# Shaping a minibinder against a YCII-related protein

This site on a YCII-related domain-containing protein from Bacteroidota posed a mixed chemical problem. Oily methionines and phenylalanines lay among acidic side chains, a histidine and loop backbone, so a binder had to cover nonpolar surface without stranding the neighboring polar groups. All structures and binding effects described here were computed, and only experiments could confirm them.

Target sequence: MKAVVFYEHADAPMEKFMEVFPKHEIFEADFIKSGKVLGSGAFSNPGEGVMAIFVNKEAAEEFVKGDPFVLAGLVAKVTVREWDDELM

Starting design, a helical minibinder of 89 residues: MSERERRRRREDLRYLRREAEELLEDAEELRRALEEGGRGEAPLEEVAEVLSAIRGVRFILRAIMGAENYPELREILREARERVRRRLR

## Candidate 1

The binder first received phenylalanine 59 to methionine and tyrosine 70 to tryptophan. The phenylalanine, on helix 2, had rested against target His9, Phe21 and Phe69, and the loop tyrosine against target Met14. The pair was predicted to impair binding. The methionine lost target His9 and the tryptophan found no stable partner; either loss could have mattered.

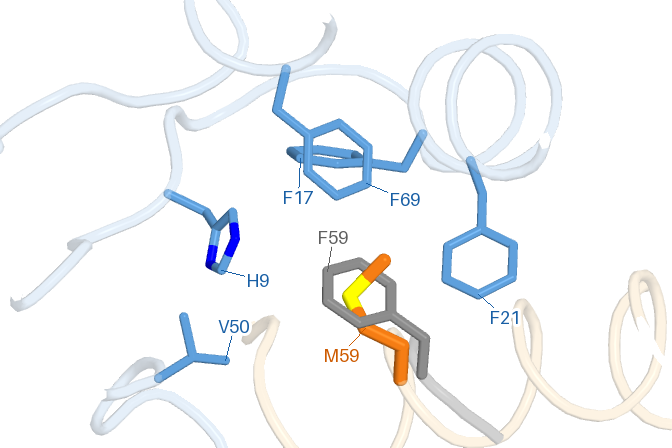
Phenylalanine 59 to methionine near target His9, Phe21 and Phe69, with the old side chain gray, the new one orange and target residues blue. In every panel, a dashed line is a polar contact in that particular model; some don't hold up in repeat predictions, and the text doesn't count them.

## Candidate 2

Helix 2 took arginine 62 to tryptophan, alanine 63 to histidine and methionine 65 to tyrosine. The first two had grazed the surface around target Ala42, while the methionine lay on target Gly47. Predicted binding fell sharply, and no reliable complex emerged. These rings may have been too bulky so close to the target's strands and loop.

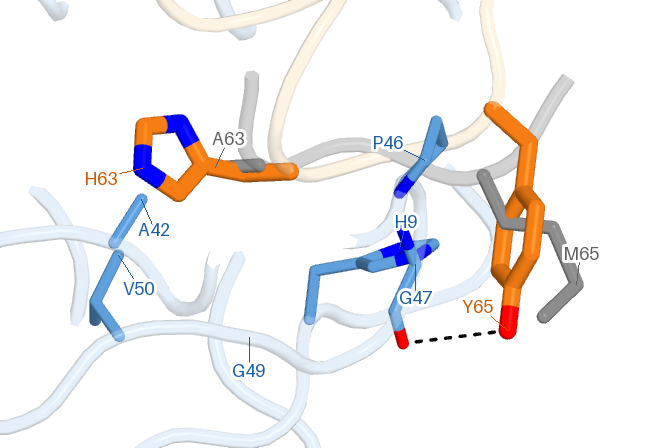
Alanine 63 to histidine and methionine 65 to tyrosine near target His9, Ala42 and Gly47.

## Candidate 3

Arginine 55 to leucine replaced a helix 2 residue that lay against target Phe21 and formed a salt bridge with target Glu25. This alone was predicted to impair binding severely, leaving the binder's placement uncertain. Leucine offered hydrocarbon but no charge, which suggested that the salt bridge was an anchor.

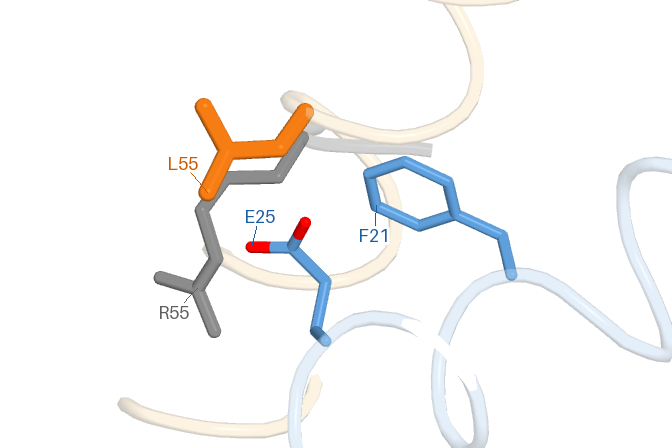
Arginine 55 to leucine beside target Phe21 and Glu25.

## Candidate 4

Phenylalanine 59 to valine came with isoleucine 64 to asparagine and methionine 65 to tyrosine. Between them, the original residues had covered target His9, Phe17, Phe21, Phe69 and Gly47. Modelled binding was much poorer, with no dependable docking. Withdrawing nonpolar surface from the target's aromatic cluster was a plausible cause, though no mutation was isolated.

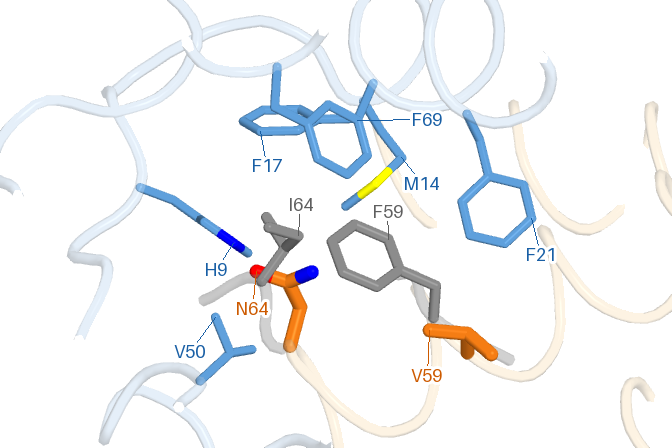
Phenylalanine 59 to valine and isoleucine 64 to asparagine among target His9, Phe17, Phe21 and Phe69.

## Candidate 5

Isoleucine 60 to phenylalanine enlarged a helix 2 side chain seated on target Met14, Phe17 and Met18. The mutation was predicted to impair binding. The ring kept the first two partners, and binder Asn69 reached target Met14, but contacts with target Met18, Pro46 and Gly47 were lost. In this setting, the ring apparently fitted at its neighbors' expense.

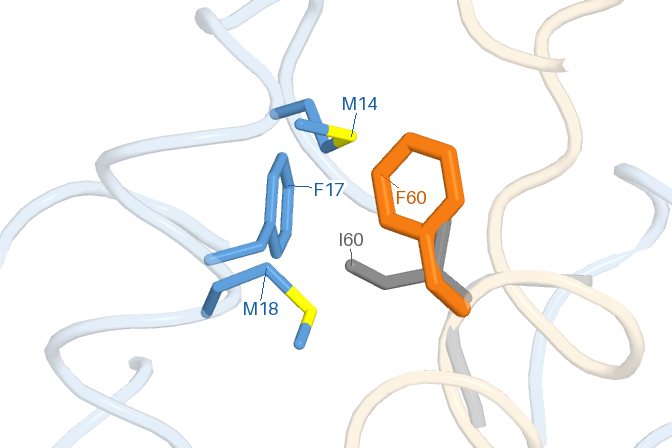
Isoleucine 60 to phenylalanine beside target Met14, Phe17 and Met18.

## Candidate 6

This candidate combined arginine 17 to tyrosine, phenylalanine 59 to valine and arginine 62 to valine. Binder Arg17, on helix 1, had hydrogen-bonded to the backbone of target Ser44; the phenylalanine had met the aromatic cluster, and the other arginine had skimmed target Ala42. A large loss of binding was predicted, without a credible bound arrangement. Removing both a backbone partner and a ring may have compounded the damage.

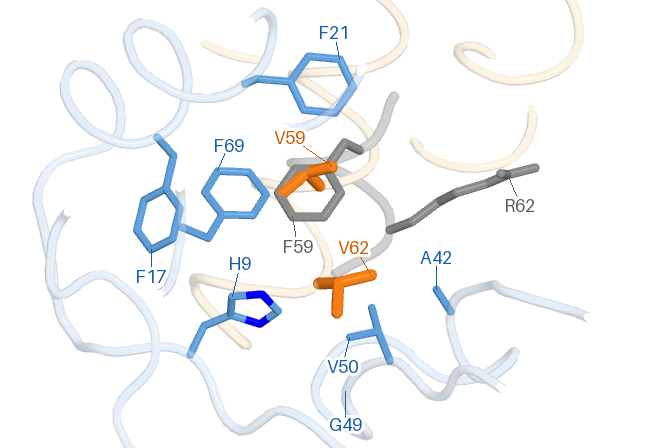
Phenylalanine 59 to valine and arginine 62 to valine near target Phe21, Ala42 and Val50.

## Candidate 7

Glutamate 49 to alanine removed a helix 2 charge that had no lasting contact with the target. It was predicted to improve binding, and this design became the current lead. The alanine made no stable contact either, but the binder shifted. On helix 1, its Arg8 formed a salt bridge with target Asp11, and its Asp12 and Tyr15 met target Met14, while some packing on target His9, Pro46 and Gly47 disappeared. Less negative charge may have suited this acidic site, although no direct contact explained the shift.

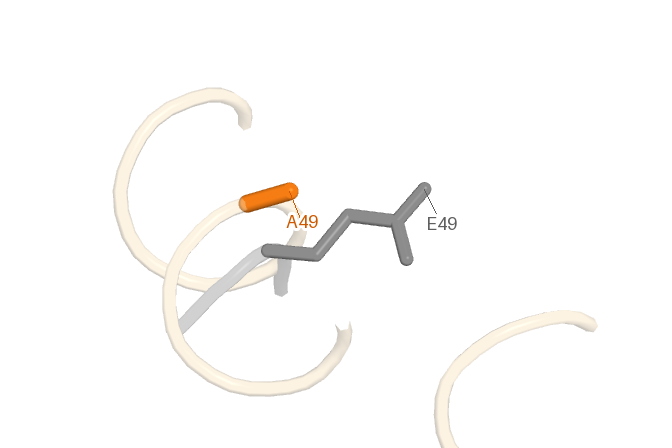
Glutamate 49 to alanine, with no target residue close enough to draw.

## Candidate 8

Aspartate 12 to asparagine neutralized a helix 1 residue lying against target Met14. Computed binding weakened relative to the current lead. The asparagine touched the same methionine, so the contacts offered no explanation.

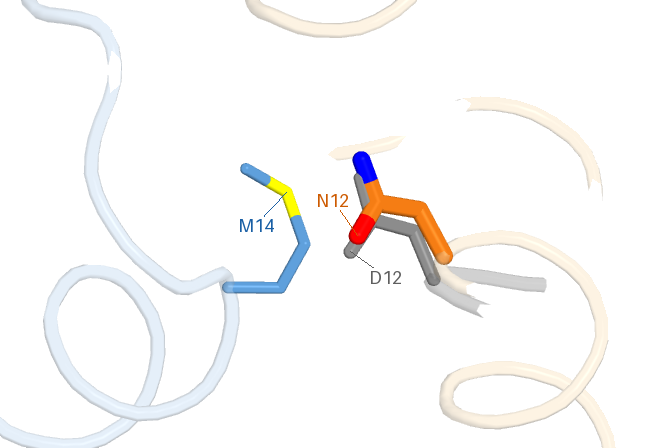
Aspartate 12 to asparagine beside target Met14.

## Candidate 9

Serine 52 to tyrosine accompanied alanine 63 to asparagine and glycine 66 to serine. The original serine had hydrogen-bonded to target Glu25, the alanine had brushed target His9 and Val50, and the loop glycine had grazed target Pro46. Together they were predicted to impair binding greatly, and the binder could not be placed reliably. A disrupted hydrogen bond or crowding at these small residues could have been responsible.

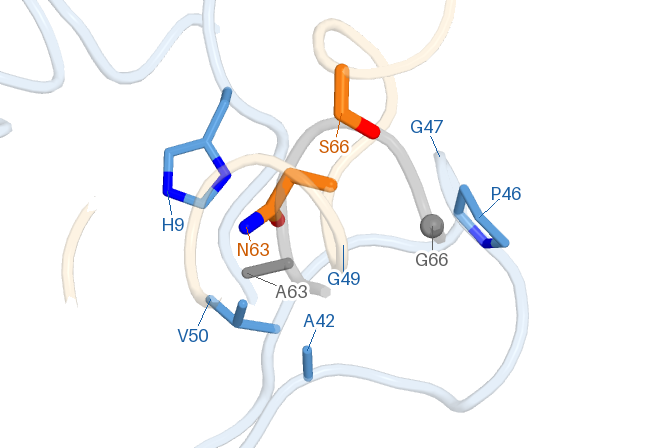
Alanine 63 to asparagine and glycine 66 to serine near target His9, Pro46 and Val50.

## Candidate 10

On helix 1, glutamate 19 to tryptophan altered a residue at the fringe of target Met18. Predicted binding declined. The indole scarcely reached that methionine, and although binder Arg4 and Arg8 gained contacts with target Asp11, binder Ile64 lost target Met14. The large ring seemingly buried little.

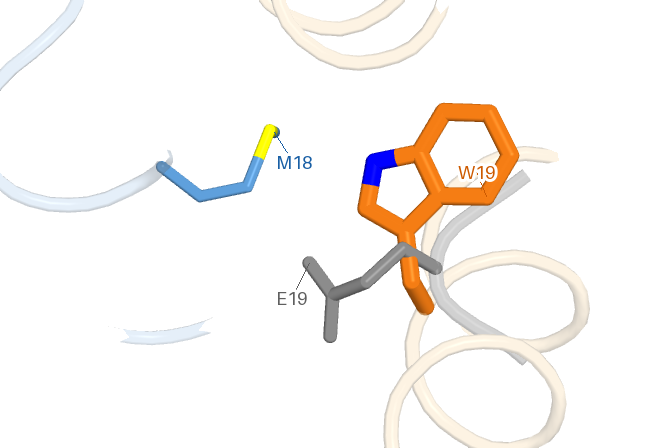
Glutamate 19 to tryptophan near target Met18.

## Candidate 11

Aspartate 12 to asparagine, isoleucine 60 to phenylalanine and methionine 65 to tyrosine were combined. All three old residues had touched target Met14, and the isoleucine also target Phe17 and Met18. The combination was predicted to improve binding and was carried forward as the current lead.

Binder Asn12 now hydrogen-bonded to the backbone of target Ala12 and Met14, and binder Phe60 extended its position's reach to target Phe21 and Phe69. Helix 1 gained packing, whereas binder Phe59 and Ile64 lost some, and the tyrosine only brushed target Pro46. The asparagine and phenylalanine had each been unfavorable alone, so their value probably depended on the surrounding sequence, and no single mutation could take the credit.

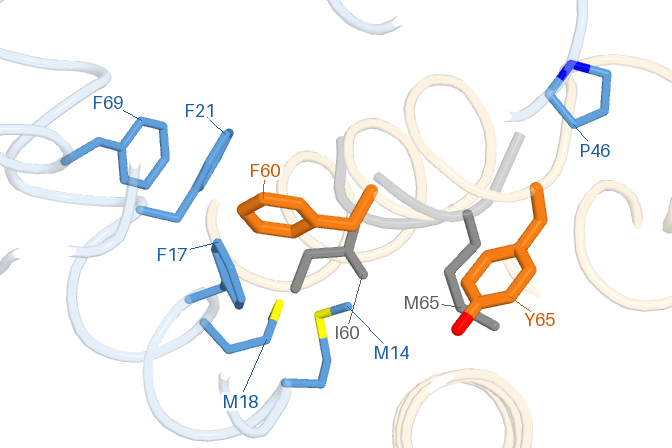
Isoleucine 60 to phenylalanine and methionine 65 to tyrosine with target Met14, Phe17, Phe21 and Pro46.

## Candidate 12

Glutamate 22 to arginine, at a helix 1 position with no stable target partner, was paired with isoleucine 64 to aspartate, where the isoleucine had leaned on target His9. Modelled binding strengthened, and both entered the current lead. The aspartate hydrogen-bonded to that histidine, which binder Phe60 now touched too. A polar partner may have suited the imidazole, though the arginine, still without a contact, could have helped through overall charge.

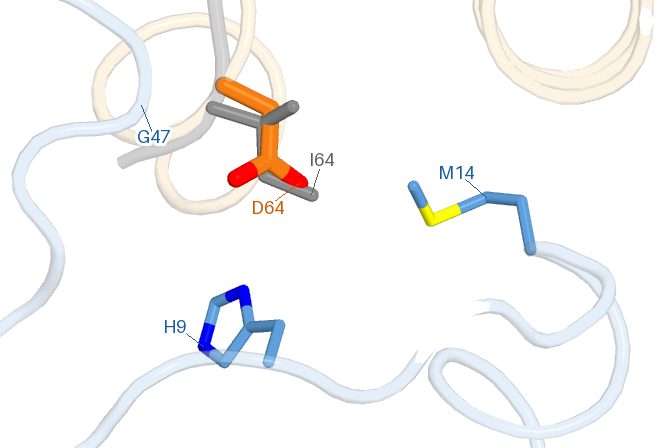
Isoleucine 64 to aspartate near target His9, Met14 and Gly47.

## Candidate 13

Aspartate 64 to asparagine and glycine 66 to tyrosine changed the hydrogen-bond partner of target His9 and the loop residue beside target Pro46. These were predicted to impair binding. The asparagine lost the histidine, and the tyrosine held no contact. The amide may have been a poorer acceptor than the carboxylate, or the loop may have needed glycine.

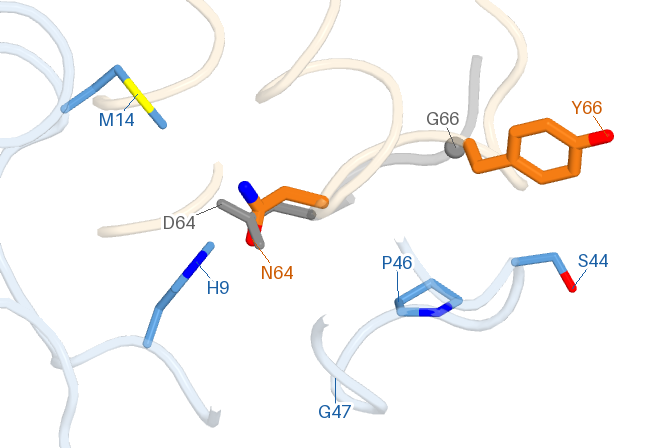
Aspartate 64 to asparagine and glycine 66 to tyrosine near target His9, Met14 and Pro46.

## Candidate 14

Arginine 8 to tyrosine joined glycine 56 to methionine and glycine 66 to tryptophan. The arginine had paired with target Asp11 and lain along target Ala12 and Pro13; the glycines had lightly touched target Met18, Phe21 and Pro46. Predicted binding dropped steeply. In a shifted complex, the methionine met target Met18 and Phe21 and the tryptophan met target Pro13, Met14 and Phe17, but the tyrosine was disengaged and binder Asn12 lost its backbone hydrogen bonds. Extra packing apparently could not replace those polar anchors.

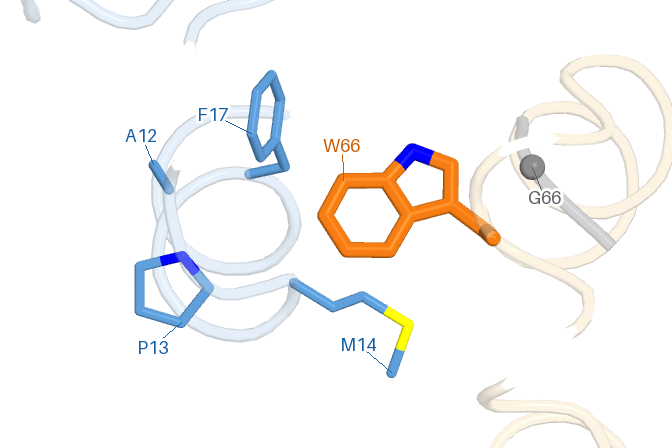
Glycine 66 to tryptophan near target Pro13, Met14 and Phe17, with the old binder laid onto the new pose.

## Candidate 15

Phenylalanine 59 to methionine and aspartate 64 to serine replaced a ring on target Phe21 and Val50 and the partner of target His9. The result was weaker computed binding. The methionine traded target Val50 for Phe69, while the serine, perhaps too short, made no bond to the histidine.

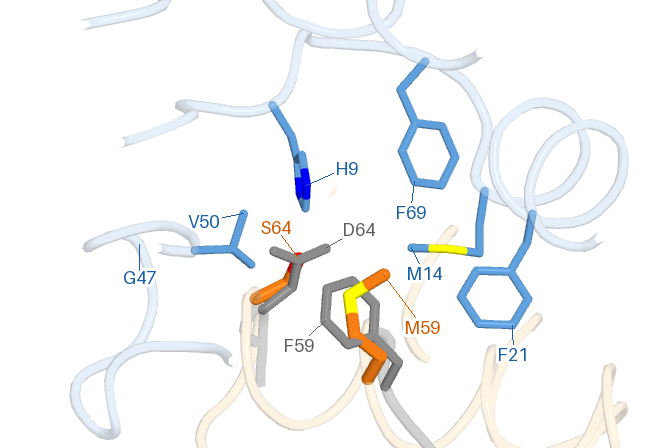
Phenylalanine 59 to methionine and aspartate 64 to serine near target His9, Phe21, Val50 and Phe69.

## Candidate 16

Arginine 8 to phenylalanine and phenylalanine 59 to histidine altered the residues facing the target's Asp11 loop and its Phe21 and Val50, respectively. The two were predicted to impair binding. Both kept their packing partners, but the salt bridge vanished. That loss, or a more polar ring on a nonpolar patch, probably accounted for the decline.

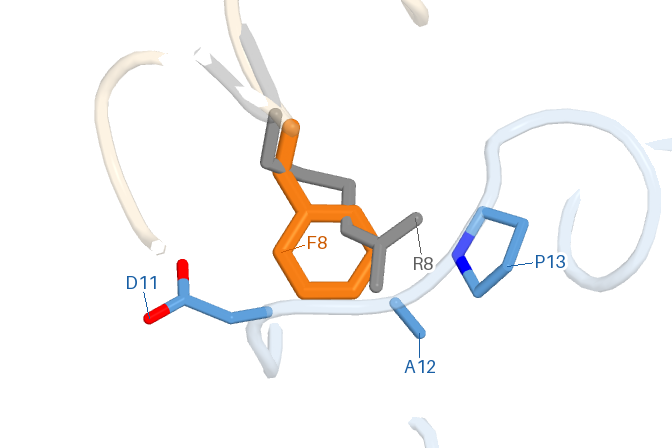
Arginine 8 to phenylalanine beside target Asp11, Ala12 and Pro13.

## Candidate 17

Glycine 66 to leucine added a side chain where the binder's loop skimmed target Pro46. Predicted binding suffered badly, and no convincing complex formed. As every candidate replacing this glycine had fared worse, the loop probably needed its small size or unusual backbone freedom.

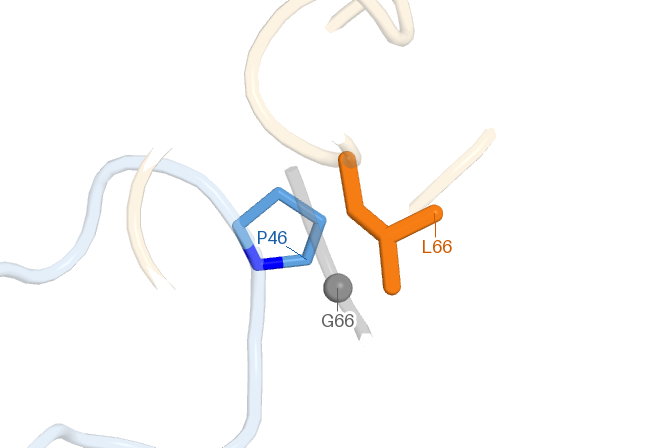
Glycine 66 to leucine beside target Pro46.

## Candidate 18

Arginine 8 to histidine, serine 52 to arginine and phenylalanine 60 to lysine changed the partners of target Asp11, target Glu25 and the central hydrophobic patch, respectively. They were predicted to impair binding heavily, leaving the docking unresolved. Burying lysine among methionines and aromatic rings was likely costly, but its effect could not be separated from the others.

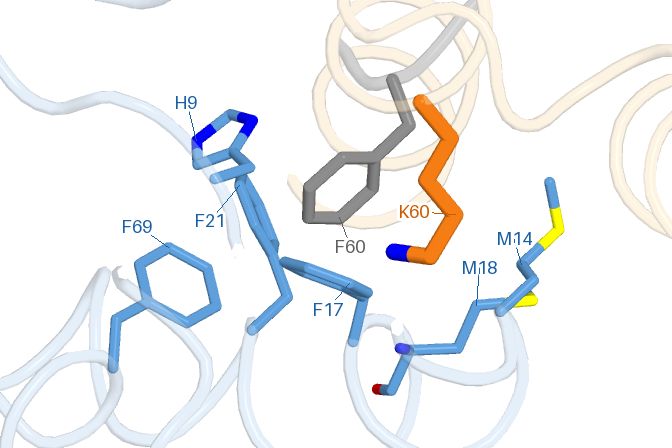
Phenylalanine 60 to lysine among target Met14, Phe17, Met18 and Phe21.

## Candidate 19

Glutamate 5 to arginine and alanine 53 to methionine affected residues in glancing contact with target Asp11 and Met18, respectively. Modelled binding was far weaker. Neither gained a firm partner, and the binder shifted, adding helix 2 contacts while its Arg8 lost the salt bridge and packing on target Ala12 and Pro13. The longer methionine may have nudged the binder off its seat.

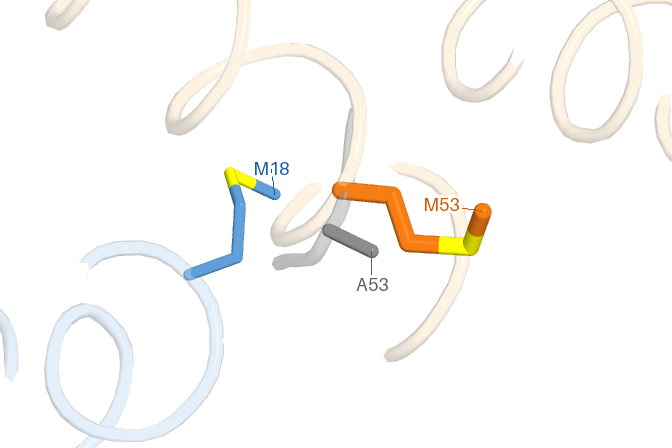
Alanine 53 to methionine near target Met18.

## What this target wanted from a binder

The best design was candidate 12, predicted to bind far better than the start. It carried the new residues Asn12, Arg22, Ala49, Phe60, Asp64 and Tyr65.

Final sequence: MSERERRRRRENLRYLRREAERLLEDAEELRRALEEGGRGEAPLEEVAAVLSAIRGVRFFLRADYGAENYPELREILREARERVRRRLR

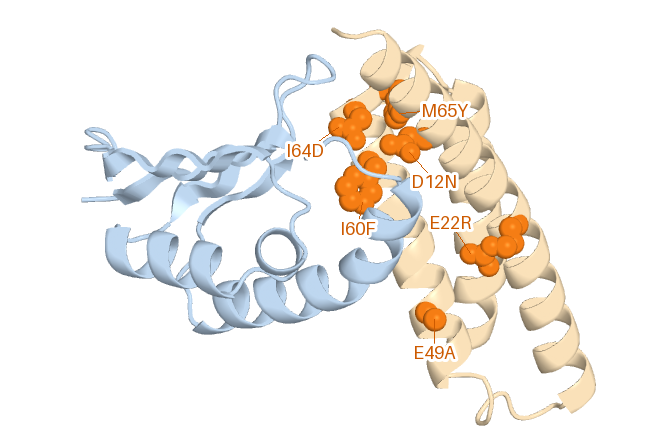
The final complex, with the target pale blue, the binder pale orange and side chains that differ from the start as orange spheres.

The predictions favored a hydrophobic center. Binder Phe60 sat among the target's methionines and aromatic rings, binder Phe59 covered target Phe21 and Val50, and binder Tyr15, Leu16 and Val57 closed around target Met14 and Met18.

Around that center, they favored matched polar partners: binder Arg4 and Arg8 for target Asp11, binder Asn12 for the adjoining backbone, binder Ser52 and Arg55 for target Glu25, and binder Asp64 for target His9. The binder's Asn12 and Phe60 were favored only in a combination that included Tyr65, whereas its Ala49 helped alone, without a stable target contact.

The predictions argued against removing the positive charge at binder position 8 or 55, replacing its Phe59 or Asp64, or enlarging its Gly66. Bulk at binder positions 53, 56 and 63 also looked risky, though it was tested only alongside other mutations. Added packing was disfavored where it came at the cost of the polar anchors.